# Reshaping an antibody Fv against a PPOX class F420-dependent oxidoreductase

Our target was a PPOX class F420-dependent oxidoreductase: MASIPESFHDLFERETYAHFATVMPDGTPQVTPVWVDYDVEADRVLVNTARGRRKEQNASRDPKVGLSMVDPDDPYRFVSVRGEVDELTEEGAVEHINELARRYMDAEEYPGLDEEEGARVQIRIRPDDVAAGGAD

We began with this Fv, numbered sequentially along each chain: VH: QLQLQESGPGLVKPSETLTLTCTVSGGSISDPTDFWVWIRQPPGKGLEWIGHIQYNGATDYNPSLKSRVTVSVDTSKNQFSLKLNSVAATDTALYYCARENSRGLGFAPAIWGQGTLVTVSS VL: QSALTQPASVSGSPGQSITISCTGTSSDDLLEFGASWYQQHPGKAPELMIYKIIKRPSGVSDRFSGSKSGNTASLTISGLQAEDEADYYCSSLAGLYTRVFGGGTKLTVL

Predicted structure:
Amino acid sequence: MASIPESFHDLFERETYAHFATVMPDGTPQVTPVWVDYDVEADRVLVNTARGRRKEQNASRDPKVGLSMVDPDDPYRFVSVRGEVDELTEEGAVEHINELARRYMDAEEYPGLDEEEGARVQIRIRPDDVAAGGAD
Amino acid sequence: QLQLQESGPGLVKPSETLTLTCTVSGGSISDPTDFWVWIRQPPGKGLEWIGHIQYNGATDYNPSLKSRVTVSVDTSKNQFSLKLNSVAATDTALYYCARENSRGLGFAPAIWGQGTLVTVSS
Amino acid sequence: QSALTQPASVSGSPGQSITISCTGTSSDDLLEFGASWYQQHPGKAPELMIYKIIKRPSGVSDRFSGSKSGNTASLTISGLQAEDEADYYCSSLAGLYTRVFGGGTKLTVL
Repeated sequence: MASIPESFHDLFERETYAHFATVMPDGTPQVTPVWVDYDVEADRVLVNTARGRRKEQNASRDPKVGLSMVDPDDPYRFVSVRGEVDELTEEGAVEHINELARRYMDAEEYPGLDEEEGARVQIRIRPDDVAAGGAD
Repeated sequence: QLQLQESGPGLVKPSETLTLTCTVSGGSISDPTDFWVWIRQPPGKGLEWIGHIQYNGATDYNPSLKSRVTVSVDTSKNQFSLKLNSVAATDTALYYCARENSRGLGFAPAIWGQGTLVTVSS
Repeated sequence: QSALTQPASVSGSPGQSITISCTGTSSDDLLEFGASWYQQHPGKAPELMIYKIIKRPSGVSDRFSGSKSGNTASLTISGLQAEDEADYYCSSLAGLYTRVFGGGTKLTVL
């Protein structure tokens, strides 16, 4: 088990996009851009999505995931995580996407939540291996 | 004020290579958060994203054009360029350069040049 | 065909409100992070009107607003004026680093 180095926690506090890799039913990777968060006390990387999305279906079936992110101000500064999903929960997920909307969109709420087909879900990822590099 | 200006030939023969240059003024091309973009618009038609480049030379291209497109940057001249190989009549379009920024604007092209018309004709 | 679908045309009268839709493919989250809208008058470069689904750049009238419902982004123009007659394009990320534009909507002010 590994944690995100403290000197790289700022990447989870800004408008940093991450690339999130999940395993398709045929074993091949799917990679999508996501908003990302980090629960420092629990040591969990957080991704918010909705039930029925491909990344949610993949993570529900196979907990093996990867995530990579690059500092938007320095493309050579990065964090890379290999980990496993240990919880997919609807509990607090609407509150969480609204927190992310404030960070990434400067909006009080994520637009259009009431009209989404699937319930919001927070994917909680235990980091197993962490690589971080670049200026700090 | 940041400004972008396209330059290059207005007429190119079929099967030849189109080369356009975008000159950036009122700002620096070397900001690592900026993406320098080429977009085109055939007469009477919609916008087509061609590709972009960062100051360090990293590129991404529209898959439908990737085999024919090269975008390059010259930071010393504050310029970036488009090269489109083996042009055909369907490459006739108004060509724009633009700036995308990863901060603040969500990768949306926000600053555009005036555009330059390129006609492919024998 | 574009991966973002817009109506070919819409029309309205001065003073009315109109809405232009932009629908992405389902389950792919194309519009979740960065739907943007451009206005283009004849002979002019496109101008960014809305980014990040709801935000207006400095200098853009508050008559222009953006919203999202499911996999559909919308541009709403209130208090319609003759100058609003233009082509309107939505745009979003198409993959990891690439962008796509919708096919465009011609707005006619009657």

Every structure and effect on binding here was computed, and none was tested at the bench.

## 1. VH G104->T, VL E32->D and VL K55->I

The first mutant combined VH G104->T, VL E32->D and VL K55->I, and it was inferior to the starting design by the score. Originally, VL E32 made salt bridges with target R53 and R120, VL K55 paired with target D106, and VH G104 had no consistent partner. The mutant could not be placed reliably on the target, so disturbed charge pairing was only a possible explanation.

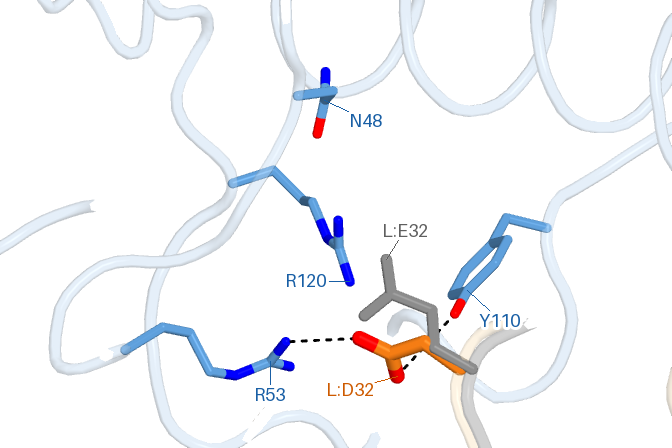
VL E32->D beside target R53, Y110 and R120, with the old side chain gray, the new one orange and target residues blue. Throughout, dashed lines are the polar contacts of just the one model drawn; the text goes by what most predictions agree on, which may be fewer bonds.

## 2. VH F107->W and VL E32->V

With VH F107->W and VL E32->V, the modelled interaction got much weaker, and the starting design remained the current lead. Valine had no charge to offer target R53 and R120, while tryptophan added bulk where VH F107 had rested against target Y17. Either could have hurt, but the predicted arrangement was too uncertain to tell.

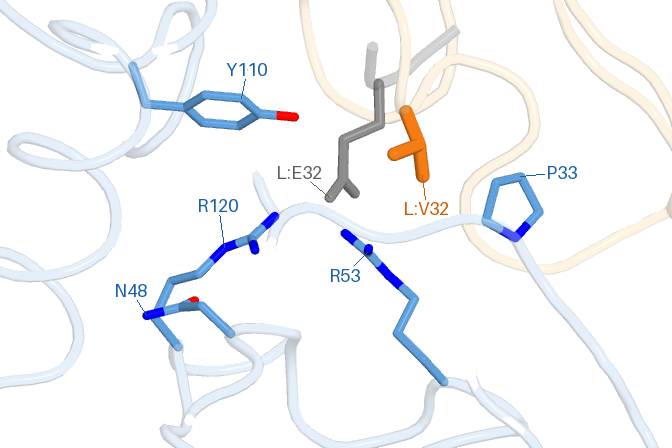
VL E32->V with target P33, R53, Y110 and R120.

## 3. VL F33->I

Next came VL F33->I alone, which was superior by the score and became the current lead. The phenylalanine had sat against a hydrophobic patch formed by target Y17, P33, V34 and W35. Isoleucine kept all but V34, which it also reached in later models, while VL E32 stopped packing against target Y110. Added contacts did not explain the gain; perhaps the smaller, branched side chain simply fitted more comfortably.

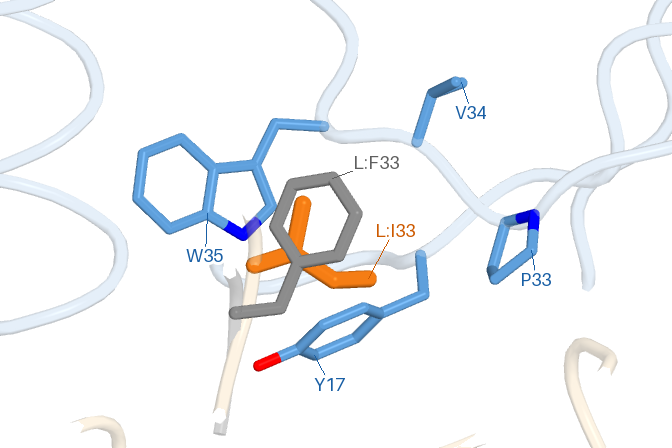
VL F33->I among target Y17, P33, V34 and W35.

## 4. VH E100->L and VH F107->L

Adding VH E100->L and VH F107->L made the modelled interaction stronger, and both replacements were carried forward. In CDR-H3, VH L107 lay against target Y17, which the phenylalanine had no longer touched consistently. VH position 100 had no stable target contact before or after, so any effect there was probably indirect. Elsewhere, VL D28 picked up target Q30, R54 and K55, while VL D29 let go of target R53. Neither leucine could take the credit alone.

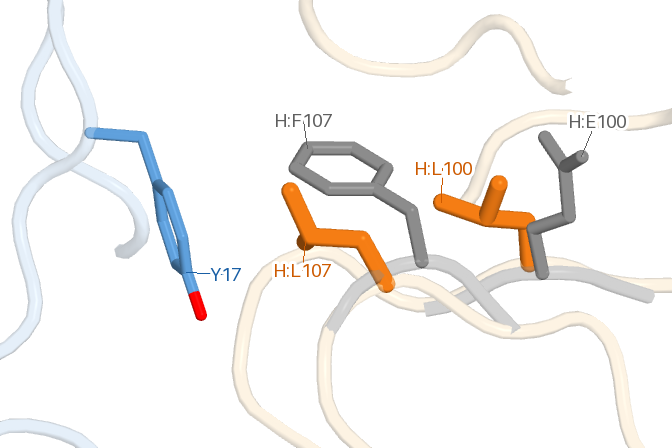
VH F107->L and VH E100->L, shown with target Y17.

## 5. VH Q54->D, VH S102->R and VH L107->K

The combination of VH Q54->D, VH S102->R and VH L107->K proved far inferior by the score and was dropped. VH position 54 still only grazed target P75. VH R102 kept serine's hydrogen bond to the target P72 backbone and also reached P75. VH K107 still lay against target Y17, though putting a charge beside that hydrophobic patch may have been costly. Farther off, VL L96 lost its backbone hydrogen bond to target H19.

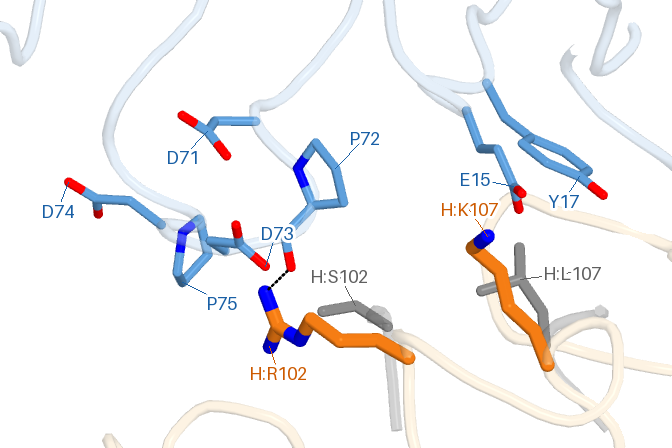
VH S102->R and VH L107->K with target Y17, P72, D73 and P75.

## 6. VL G95->S

What about VL G95->S, in CDR-L3? The modelled interaction was essentially unchanged, and the current lead stayed. Like glycine, serine merely brushed target H19 and P33, and its hydroxyl found no hydrogen-bonding partner on the target.

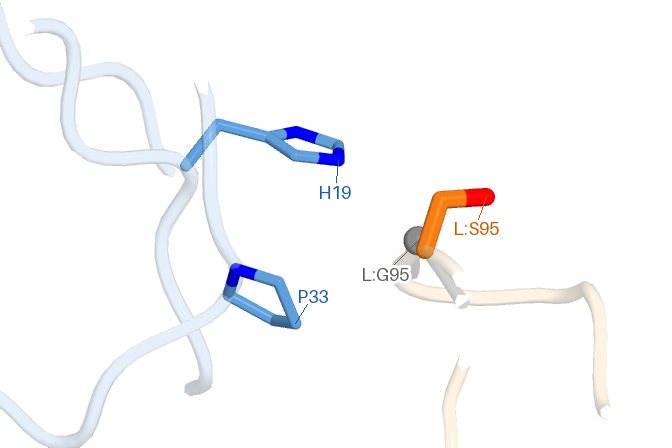
VL G95->S near target H19 and P33.

## 7. VH T33->S, VL S27->A and VL L96->K

This mutant carried VH T33->S, VL S27->A and VL L96->K, and its modelled interaction got weaker. VH position 33 traded packing against target D73 for a hydrogen bond to the target P72 backbone, and VL A27 still bonded to target R54 through their backbones. The likelier trouble was VL position 96. Leucine had covered target Y17 and H19, with a backbone hydrogen bond to H19, whereas lysine only skimmed the histidine.

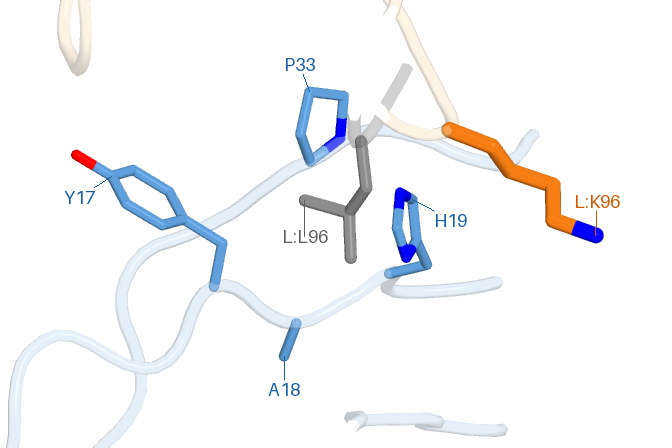
VL L96->K beside target Y17, H19 and P33.

## 8. VL G95->A

VL G95->A came out about level with the current lead by the score and was not kept. Alanine made the same glancing contact with target H19 and P33. Together with the serine result, this suggested room for a small side chain, but little reward for one.

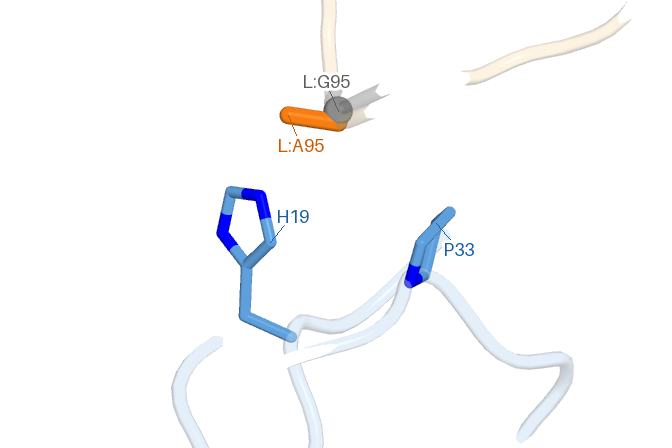
VL G95->A near target H19 and P33.

## 9. VL I33->V and VL K52->R

After VL I33->V and VL K52->R, the modelled interaction was far weaker. Valine, one carbon smaller, lost touch with target P33. Arginine preserved the salt bridge to target E15 and the hydrogen bond to the target Y104 backbone, but not lysine's packing against Y104. VL D28 also parted from target K55. Both replacements conserved the chemistry, so exact shape probably mattered at one or both sites.

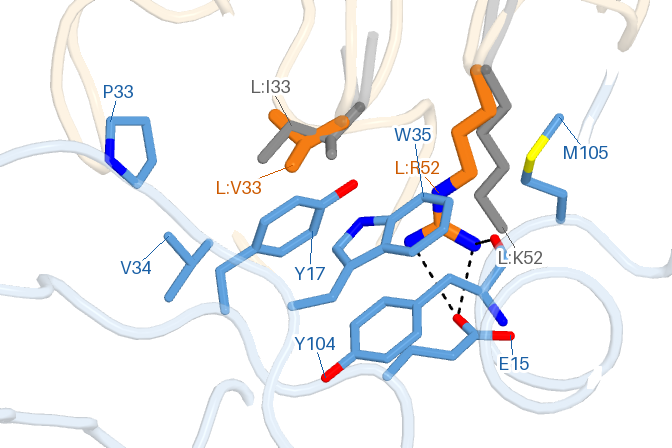
VL I33->V and VL K52->R with target E15, Y17, P33, W35 and Y104.

## 10. VL I33->N

On its own, VL I33->N was inferior by the score. Packing against target Y17, P33, V34 and W35 gave way to backbone-mediated hydrogen bonds with Y17, P33 and W35, and nearby VL L30 lost its own packing. Those bonds apparently did not repay the loss of hydrophobic contact and the cost of taking an amide out of water.

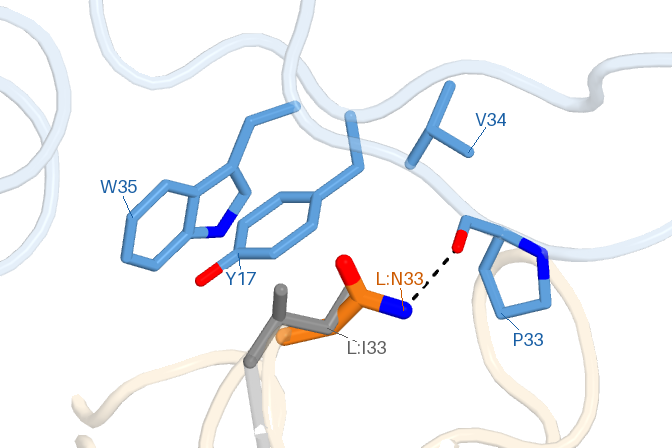
VL I33->N among target Y17, P33, V34 and W35.

## 11. VH P32->M and VL I54->S

Pairing VH P32->M with VL I54->S weakened the modelled interaction. In CDR-H1, methionine retained proline's contact with target P75 and added D74. In CDR-L2, serine scarcely reached target M105, where isoleucine had packed. The lost hydrophobic contact was a plausible cause, but so was giving up proline's rigidity.

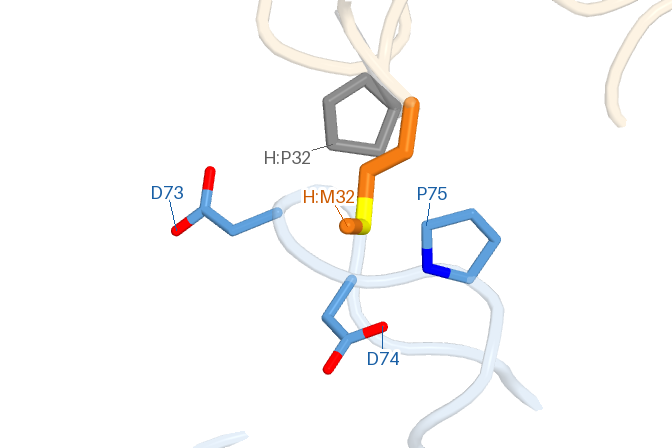
VH P32->M beside target D73, D74 and P75.

## 12. VH S102->K and VL E32->D

By the score, VH S102->K with VL E32->D was far inferior. Lysine lost serine's hydrogen bond to the target P72 backbone and hardly touched that loop, and VH T33 came away from target D73. VL D32 kept the salt bridges to target R53 and R120. The contacts pointed toward the lysine, although the shorter acid, also present in mutant 1, could have contributed.

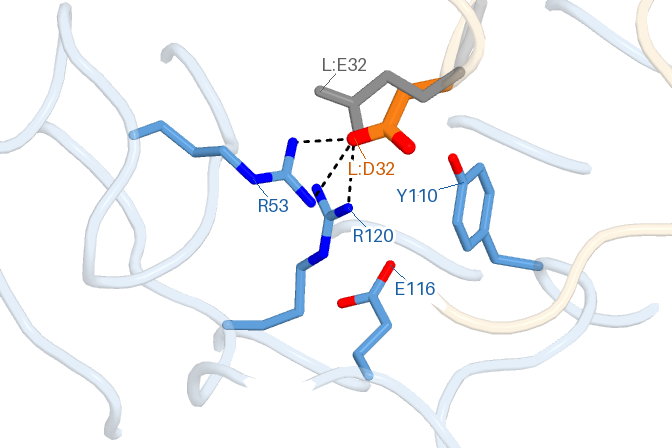
VL E32->D with target R53, Y110, E116 and R120.

## 13. VH Y55->H, VL A94->P and VL G95->A

With VH Y55->H, VL A94->P and VL G95->A, the modelled interaction got stronger, and this mutant succeeded mutant 4 as the current lead. Each new residue touched the target only lightly: VH H55 at Y76, VL P94 at V31 and P33, and VL A95 at H19 and P33. Elsewhere, VL D29 regained its salt bridge to target R53 and VL K68 bonded to target Y110, while VL D28 lost some contacts. Proline may have steadied CDR-L3, but that was never isolated, and the alanine alone had been neutral.

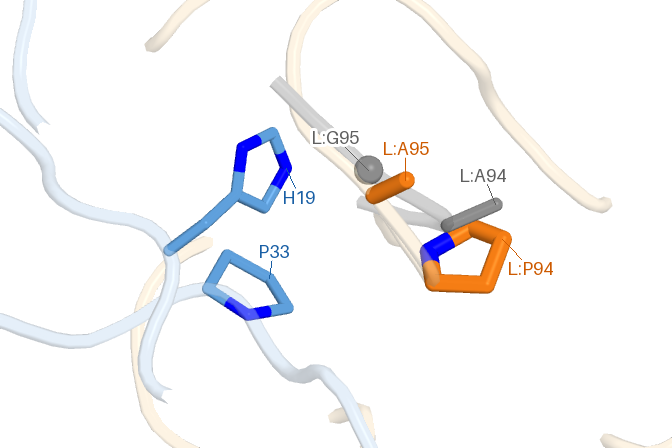
VL A94->P and VL G95->A near target H19 and P33.

## 14. VH P32->Y

The single replacement VH P32->Y was inferior to the current lead by the score. Tyrosine held on to target P75 and added Y76, so the contacts did not explain the decline. As with methionine, a longer reach came without a better result, hinting that proline helped shape the loop.

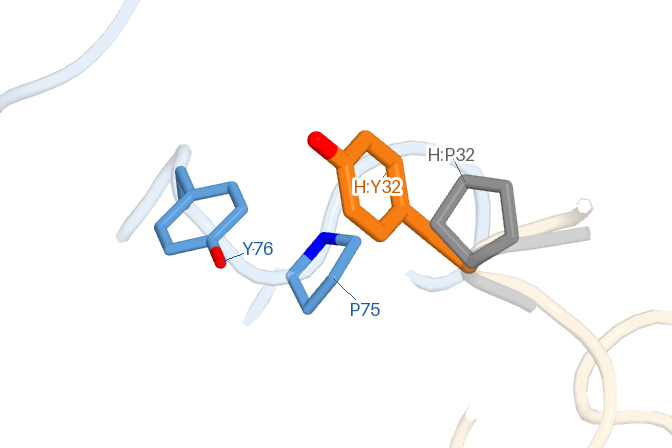
VH P32->Y beside target P75 and Y76.

## 15. VH S102->L and VL I54->Y

VH S102->L and VL I54->Y together gave a weaker modelled interaction, and neither was kept. Leucine lay against target P72 and P75 but lacked serine's hydrogen bond. Tyrosine touched target M105 and A107 and bonded to the backbones of target M105 and D106. Those gains may have been outweighed, since hydrogen bonds from VL S69 to target E115 and from VL L96 to target H19 also disappeared.

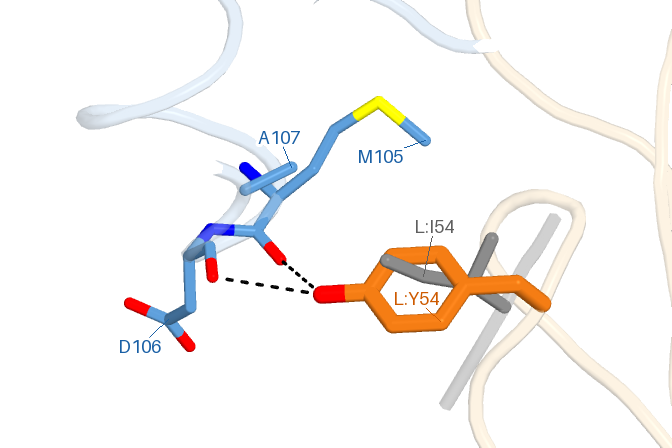
VL I54->Y beside target M105, D106 and A107.

## The design and its lessons

The best design overall was mutant 13: VH: QLQLQESGPGLVKPSETLTLTCTVSGGSISDPTDFWVWIRQPPGKGLEWIGHIQHNGATDYNPSLKSRVTVSVDTSKNQFSLKLNSVAATDTALYYCARLNSRGLGLAPAIWGQGTLVTVSS VL: QSALTQPASVSGSPGQSITISCTGTSSDDLLEIGASWYQQHPGKAPELMIYKIIKRPSGVSDRFSGSKSGNTASLTISGLQAEDEADYYCSSLPALYTRVFGGGTKLTVL

It carried VH Y55->H, E100->L and F107->L, with VL F33->I, A94->P and G95->A. It was far superior to the start by the score, and its interface was confidently predicted.

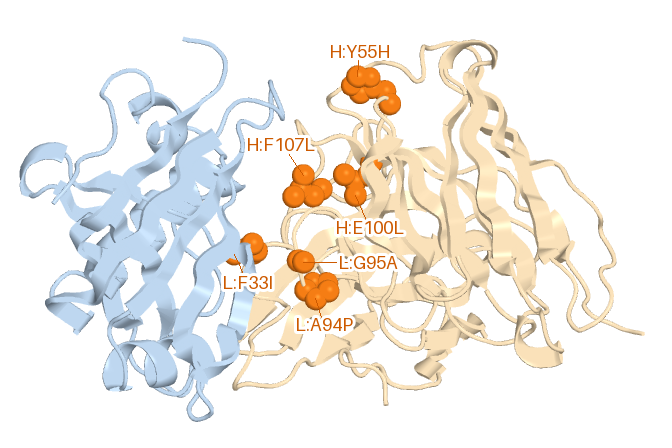
The whole complex, with the target pale blue, the binder pale orange and side chains that differ from the start as orange spheres.

So what did this target want? The predictions favored aliphatic side chains around target Y17, H19, P33 and W35: most clearly isoleucine at VL 33, supported by leucines at VL 96 and VH 107. VL I53 and I54 covered a second hydrophobic spot at target M105.

Around these, the favored design matched charges, with VL D28, D29 and E32 facing target arginines, and VL K52 and K55 facing target E15 and D106. Along the target loop from P72 to Y76, it kept compact residues, notably proline at VH 32 and a hydrogen-bonding serine at VH 102.

The predictions argued directly against asparagine at VL 33 and tyrosine at VH 32. With less certainty, because the replacements came in groups, they disfavored lysine at VL 96 or VH 107, larger residues at VH 102, shorter ones at VL 32 or 33, and changes to VL K52 or I54. Side chains that suited the local shape and chemistry appeared to serve better than those that simply touched more of the target.